Biochemist: A glutamate stands out on this target, a charged side chain right beside a patch of leucines. What does the binder make of it? The target is an ABM domain-containing protein from Leeia: MSAHLLIHFNAQAEHYPALLQLLTEASQTLPGQGGCAHFQLFRSLEHPHALTVLEQWQSREDHAAHFARLEASGGWAHVQSLLAAAPQVHWLQVA

The starting design is a 69-residue minibinder: SPEQERDFERMERSMPRPIRGSARRLFETLRRDGYSSATIERLLRGFVPFLEFLFADEIEAARARAAAN

This is the structural model for those sequences.
Amino acid sequence: MSAHLLIHFNAQAEHYPALLQLLTEASQTLPGQGGCAHFQLFRSLEHPHALTVLEQWQSREDHAAHFARLEASGGWAHVQSLLAAAPQVHWLQVA
Amino acid sequence: SPEQERDFERMERSMPRPIRGSARRLFETLRRDGYSSATIERLLRGFVPFLEFLFADEIEAARARAAAN
Repeated sequence: MSAHLLIHFNAQAEHYPALLQLLTEASQTLPGQGGCAHFQLFRSLEHPHALTVLEQWQSREDHAAHFARLEASGGWAHVQSLLAAAPQVHWLQVA
Repeated sequence: SPEQERDFERMERSMPRPIRGSARRLFETLRRDGYSSATIERLLRGFVPFLEFLFADEIEAARARAAAN
């Protein structure tokens, strides 16, 4: 079942450019592999250092496998080290 | 700076080829934004595992090609 994931990130001010670049690389790399269909990055017009990602996955299971690999690689810990707060995560389906 | 460029190039040579472009892009962004050499190095060192994750299939393919030669 296709699933959409919305994530709100709030970077530490010092680390915002690094997080922006990291998510940019992900948005250019992940679509088409591992069940990722879309990965769209948004800058906030309202909150400096906020970044939002809207992802579309072929299934929740594909995303779970992706996230497990990301965690095992240490990549998620690195993302977390750039943040001022825990990201807000919302799973969505098309209405 | 020329010193930042030499330091990056040294780090770049130890990276798998498929991630070097992305690492270069981060380096250029941080340098353009005026980050210190110490901060750039620290952020790049944390970024490399993320890039290795993103490009894992390409790294594996490159390794397979090298072994075949």

Structural biologist: That is target Glu25, which takes a hydrogen bond from Ser22 and a salt bridge from Arg25 on the binder's second helix. The binder's third helix lays Phe47, Phe50, Phe53 and Leu54 across the neighboring hydrophobic surface. All structures and binding changes here are computed predictions, not laboratory measurements. Each step alters the incumbent, the best binder so far.

Biochemist: Is L54T a predicted gain, loss or neutral change for binding?

Structural biologist: A large loss. Binder Leu54 rests against target Glu25, Ala26 and Leu30, and with threonine the binder cannot be placed reliably. The shorter, more polar side chain probably covers that patch poorly. Leucine stays.

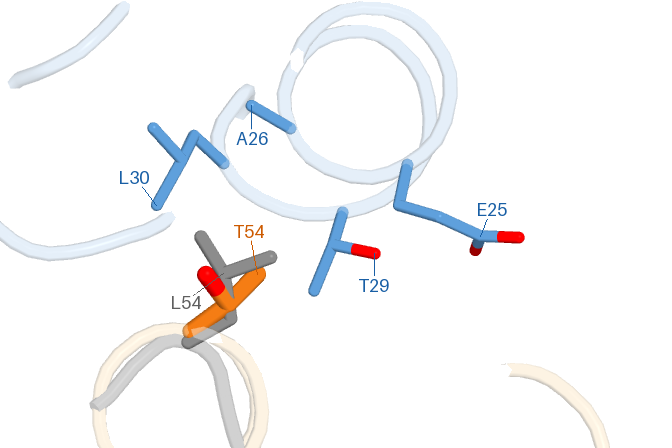
L54T, with the old side chain in gray, the new one in orange, and target Glu25, Ala26, Thr29 and Leu30 in blue. Here and below, any dashes link polar atoms that lie close in one sampled model; the text counts only contacts that most of the models share.

Biochemist: Is the R42E variant predicted to be a stronger binder?

Structural biologist: Yes, stronger, and it becomes the incumbent. Arg42, on the binder's third helix, forms a salt bridge with target Glu14, whereas the glutamate has no lasting partner. Losing a salt bridge does not explain a gain, so the cause is unclear.

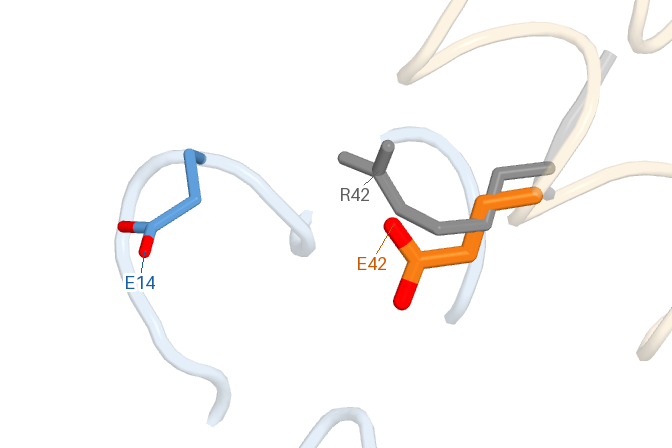
R42E shown with target Glu14.

Biochemist: Does Y35N/P49V/A64R show enhanced predicted affinity over the incumbent?

Structural biologist: Yes, enhanced, and all three carry forward. The binder's loop residue Tyr35 leans on target Glu14 and hydrogen-bonds to its backbone; asparagine lets go. Binder Pro49 only grazes target Ser73, while valine settles against target Gly74, and binder Phe50 regains target Val79. Position 64 makes no stable contact either way. Removing a proline may steady the third helix, but this step cannot apportion the credit.

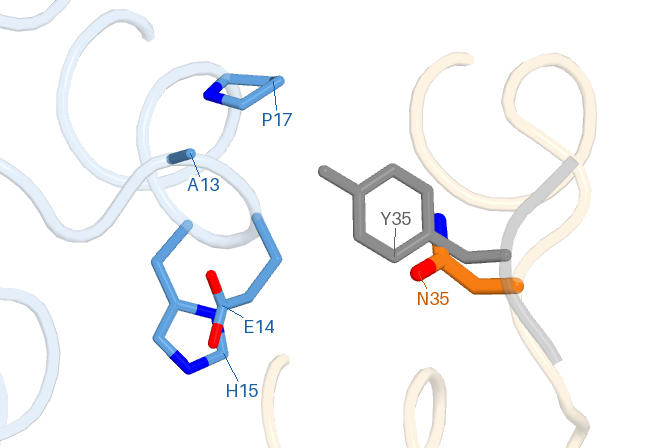
Y35N shown with target Ala13, Glu14, His15 and Pro17.

Biochemist: How would you label L43V for predicted binding: gain, loss or neutral?

Structural biologist: Neutral, so Leu43 stays. The binder's leucine lies against target His15, and the shorter valine just brushes target His15, Ala18 and His78. Close packing here seems to contribute little.

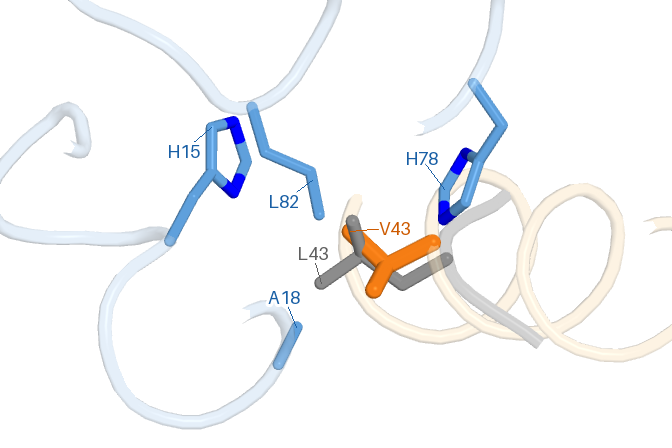
L43V shown with target His15, Ala18, His78 and Leu82.

Biochemist: Is V49T/F53L/L54F expected to bind more strongly?

Structural biologist: No, far more weakly, and it is dropped. Binder Thr49 keeps the contact with target Gly74. Binder Phe53 spans target His66, Arg69, Leu70 and Ser73, but leucine reaches only Arg69 and Leu70. At position 54, phenylalanine trades target Glu25 and Thr29 for His66 and a backbone hydrogen bond to Gln33. Swapping the two neighbors preserves their combined hydrophobicity, which suggests that shape matters.

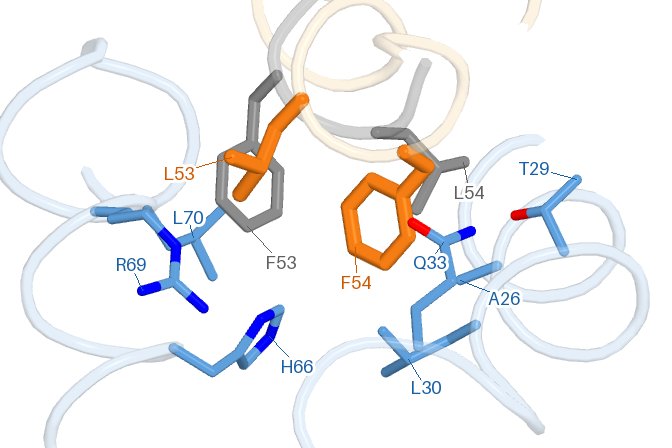
L54F and F53L shown with target Ala26, Thr29, Leu30, Gln33, His66, Arg69 and Leu70.

Biochemist: Does R25Y/G46N/F47Y improve on the incumbent's computed affinity?

Structural biologist: No, it is greatly diminished. In the incumbent, Arg25 pairs with target Glu25, Gly46 skims target His78, and Phe47 lies on target Gln21 and Leu22. The variant has no trustworthy docking arrangement. Asparagine might crowd a spot where glycine leaves room, but any of the three could be responsible, and none is kept.

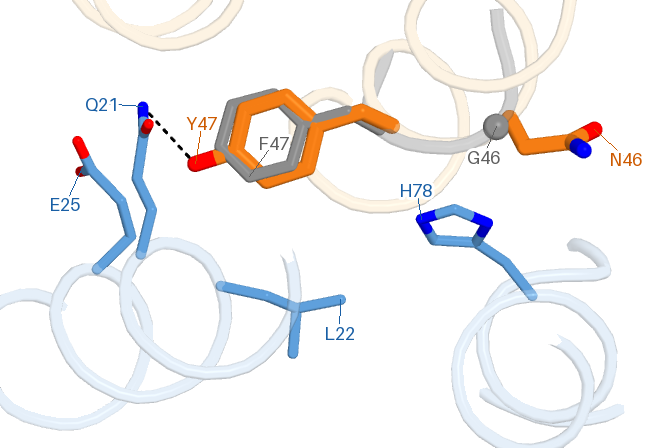
F47Y and G46N shown with target Gln21, Leu22, Glu25 and His78.

Biochemist: Gain, loss or neutral for L54H in the predictions?

Structural biologist: A large loss. Of the leucine's target partners, Glu25, Ala26, Thr29 and Leu30, histidine retains only Ala26. A flat, polar ring apparently cannot follow this surface as a branched aliphatic chain does.

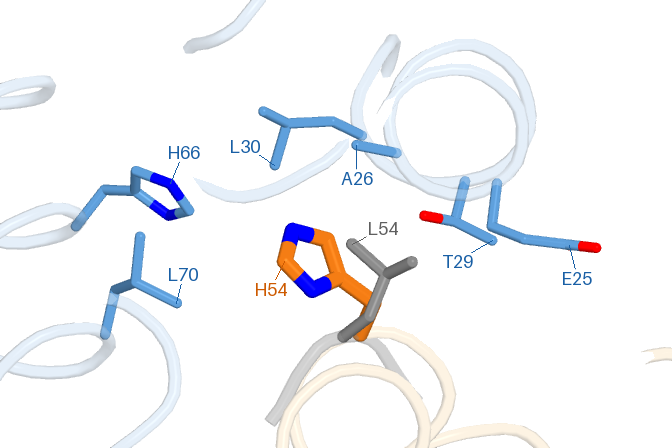
L54H shown with target Glu25, Ala26, Thr29, Leu30, His66 and Leu70.

Biochemist: Is V49A a stronger binder as modelled?

Structural biologist: No, weaker, so valine stays. Alanine loses the contact with target Gly74. Elsewhere, binder Leu26 stops packing against target Gln21 and binder Phe50 leaves target Ala26, although the binder's own Thr29 picks up target Pro17. Glycine has no side chain to offer, so the binder may need valine's bulk to close the gap.

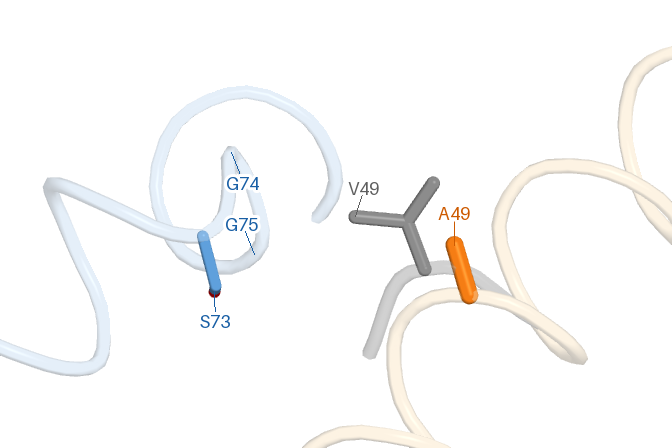
V49A shown with target Ser73, Gly74 and Gly75.

Biochemist: Does S22N enhance the expected affinity?

Structural biologist: No, it is comparable, and serine remains. Asparagine keeps the backbone hydrogen bond to target Gln21 and still touches target Glu25, but loses serine's hydrogen bond to that glutamate. That bond looks dispensable.

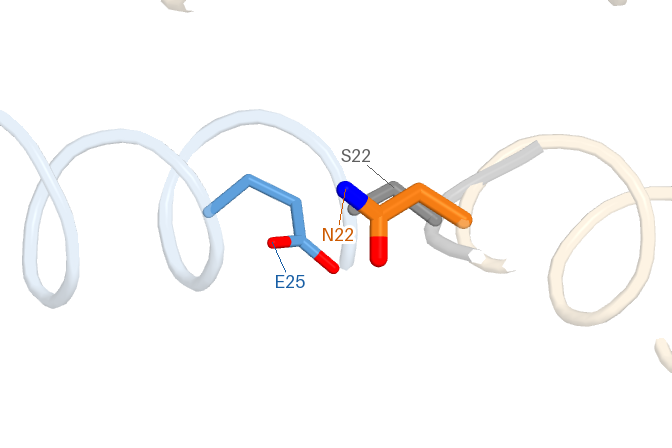
S22N shown with target Glu25.

Biochemist: Does R25M/F47L/F55Y count as a computed gain, a loss or neither?

Structural biologist: Neither, so the incumbent stands. Binder Met25 gives up the salt bridge to target Glu25 and only grazes target Gln21. Binder Leu47 keeps target Leu22, but neither it nor binder Leu26 packs against Gln21. Meanwhile, binder Tyr55 hydrogen-bonds to target Glu25 and Thr29, which phenylalanine scarcely reaches. The new bonds may offset the losses.

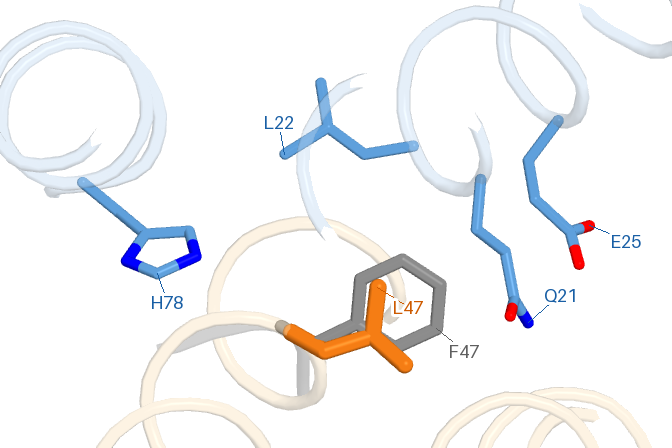
F47L shown with target Gln21, Leu22, Glu25 and His78.

Biochemist: Should we expect tighter binding from R25E/F50W/F53Y?

Structural biologist: No, about the same, and it is not adopted. The binder's new glutamate touches target Gln21, but replaces the salt bridge with a like charge near target Glu25. Binder Trp50 keeps target Leu22, Leu70, Gly75 and Val79, loses Ala26, and hydrogen-bonds to the Leu22 backbone. Binder Tyr53 preserves the ring's packing and adds hydrogen bonds to target His66, while binder Phe47 gains target Glu25. These additions could be masking a cost from repulsion.

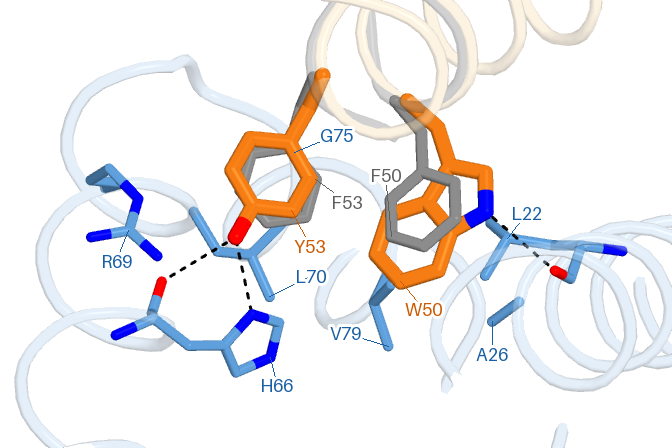
F50W and F53Y shown with target Leu22, Ala26, His66, Arg69, Leu70, Gly75 and Val79.

Biochemist: Does L54K show higher predicted affinity than the incumbent?

Structural biologist: No, much lower. Leucine's fit against target Glu25, Ala26, Thr29 and Leu30 gives way to a complex too uncertain to interpret. Even with a glutamate nearby, putting a charge on this largely nonpolar patch is probably costly.

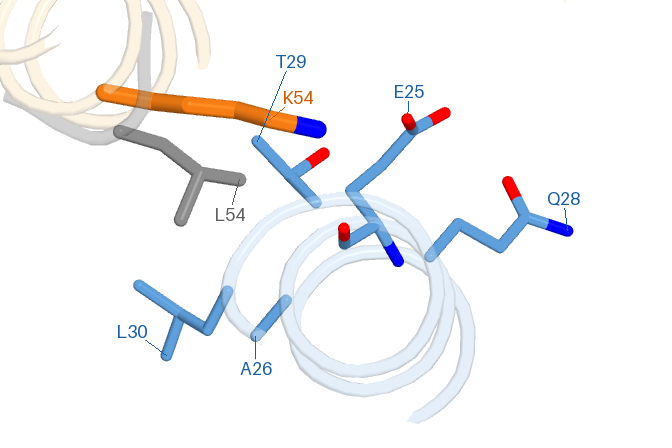
L54K, laid onto the earlier design's pose, with target Glu25, Ala26, Gln28, Thr29 and Leu30.

Biochemist: Which predicted label fits L43E/F50Y/F55M: gain, loss or neutral?

Structural biologist: Neutral, and nothing carries forward. Binder Glu43 hydrogen-bonds to target His15 in place of leucine's packing. Binder Tyr50 holds target Leu22, Leu70, Gly75 and Val79 but not Ala26. Binder Met55 loses phenylalanine's faint touch on target Glu25 and Thr29, and binder Leu26 no longer packs against target Gln21. Position 50 seems to accept different aromatic rings, at least alongside these other changes.

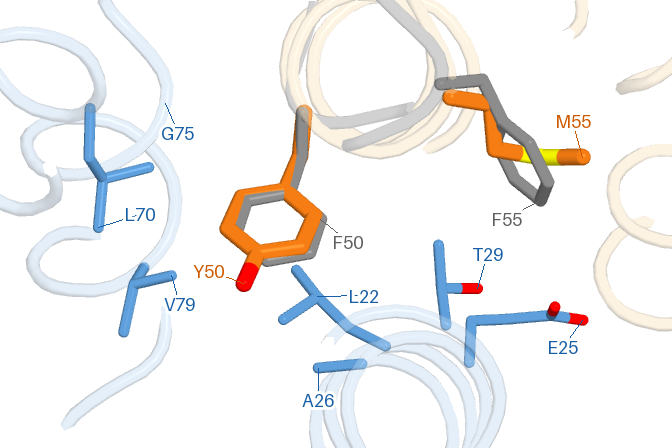
F50Y and F55M shown with target Leu22, Glu25, Ala26, Thr29, Leu70, Gly75 and Val79.

Biochemist: Is the L54G variant modelled as a stronger binder?

Structural biologist: No, a far weaker one, with no dependable position on the target. Glycine removes the side chain that covers target Ala26 and Leu30, and its flexibility may also loosen the binder's third helix.

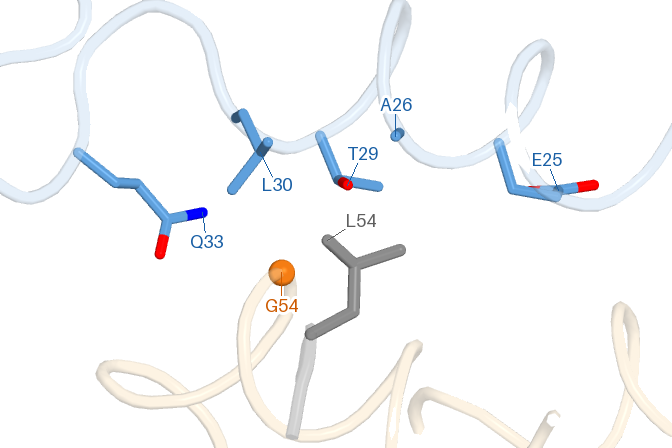
L54G shown with target Glu25, Ala26, Thr29, Leu30 and Gln33.

Biochemist: Is computed affinity enhanced in D33S/V49A/L54Q?

Structural biologist: No, sharply diminished. The incumbent's Asp33, on the second helix, brushes target Pro17, its Val49 meets target Gly74, and its Leu54 covers the patch around target Ala26. The variant's placement is too doubtful to read new contacts. V49A already hurts alone, and polar glutamine at position 54 is a likely further cause, though it is not isolated.

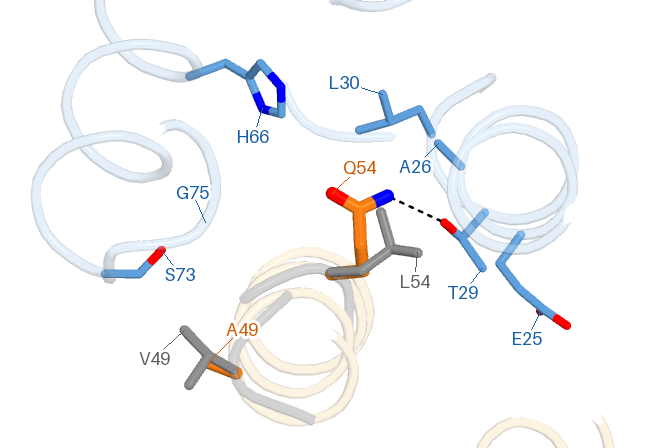
L54Q and V49A shown with target Glu25, Ala26, Thr29, Leu30, His66, Ser73 and Gly75.

Biochemist: For L43M, is the prediction gain, loss or neutral?

Structural biologist: Neutral, so leucine is retained. Methionine keeps the contact with target His15 and extends to target Leu82. With shorter valine also neutral, this binder position appears fairly indifferent to reach.

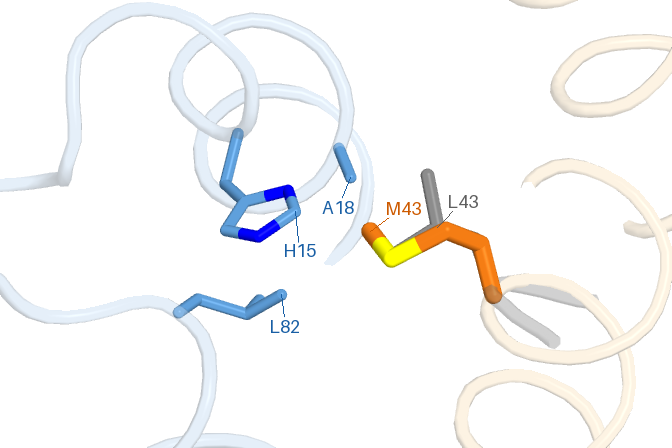
L43M shown with target His15, Ala18 and Leu82.

Biochemist: Is L54F on its own predicted to bind more strongly?

Structural biologist: No, much more weakly. The ring keeps target Ala26 and Leu30 and reaches His66 and Leu70, but abandons Glu25 and Thr29. Hydrophobicity alone seems insufficient without leucine's shape. This substitution could by itself account for the loss with V49T/F53L/L54F, leaving the effect of F53L unresolved.

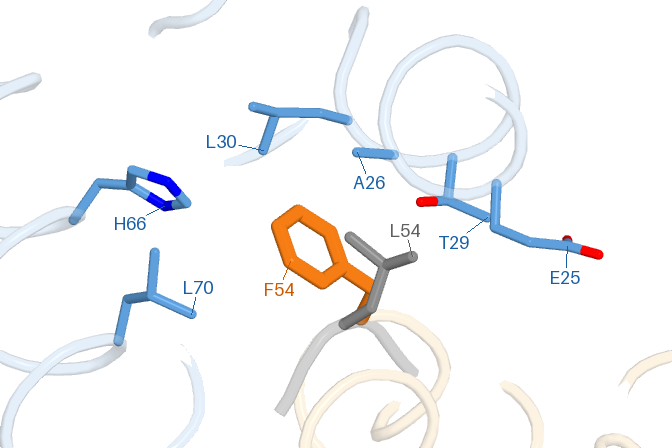
L54F shown with target Glu25, Ala26, Thr29, Leu30, His66 and Leu70.

Biochemist: Does F47Y on its own show enhanced modelled affinity over the incumbent?

Structural biologist: Yes, enhanced, making it the new incumbent. Tyrosine preserves the packing against target Gln21 and Leu22 and the backbone hydrogen bond with target His78, and adds a hydrogen bond to Gln21. Binder Phe55 also settles against target Glu25 as binder Leu51 leaves it. A ring with a hydroxyl plausibly suits a spot where a leucine adjoins a polar amide. The loss with R25Y/G46N/F47Y therefore points to the other two substitutions, or to the combination.

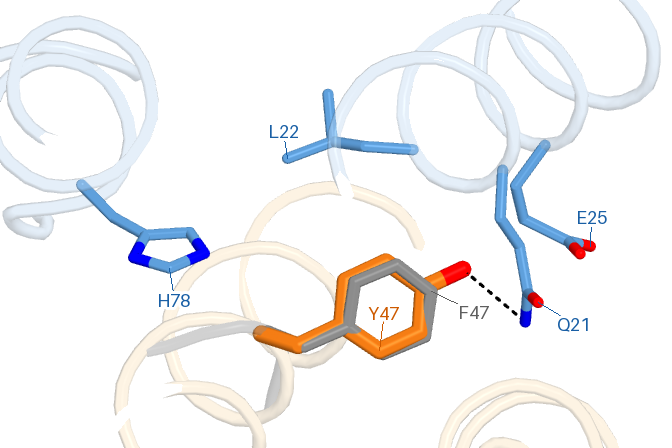
F47Y shown with target Gln21, Leu22, Glu25 and His78.

Biochemist: Would you call E42R a predicted gain, loss or neutral change?

Structural biologist: Neutral, so glutamate stays. Neither residue holds a stable target contact here, and arginine does not recover its original salt bridge to target Glu14. The earlier benefit of R42E may depend on the surrounding sequence.

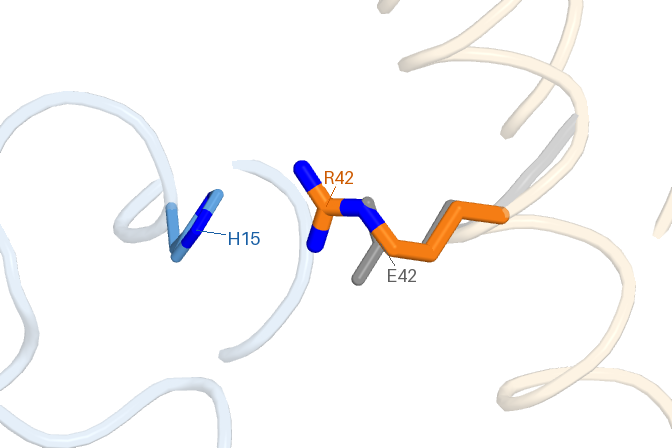
E42R shown with target His15.

Biochemist: Which design comes out best overall?

Structural biologist: The one carrying Y35N/R42E/F47Y/P49V/A64R. It is predicted to bind far better than the start, with a confidently modelled interface: SPEQERDFERMERSMPRPIRGSARRLFETLRRDGNSSATIEELLRGYVVFLEFLFADEIEAARRRAAAN

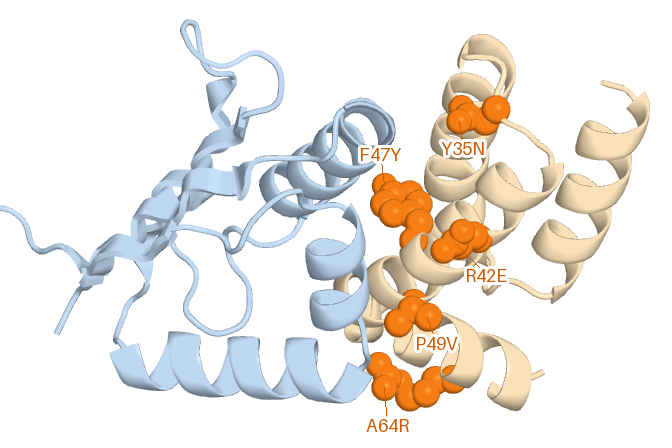
The whole final complex, with the target in pale blue, the binder in pale orange, and side chains that differ from the start as orange spheres.

Biochemist: What does this target want from a binder?

Structural biologist: The predictions favor a closely fitted hydrophobic face on the binder's third helix. Above all, they favor leucine at 54, against target Glu25, Ala26, Thr29 and Leu30. Aromatic rings at binder positions 50 and 53 cover the surface from target Leu22 and Val79 across to His66 and Leu70. Tyrosine is preferred to phenylalanine at 47, where it can hydrogen-bond to target Gln21, and valine to alanine at 49, opposite target Gly74.

Around that core, binder Leu26 rests on target Ala18 and Gln21, while binder Ser22 and Arg25 engage target Glu25, though neither of those two polar links looks essential. Binder position 43 tolerates several side chains, as does 55 within combined changes. The predictions argue against shrinking Val49, against combining R25Y with G46N and F47Y, and most consistently against putting a small, polar, charged or aromatic residue in place of Leu54.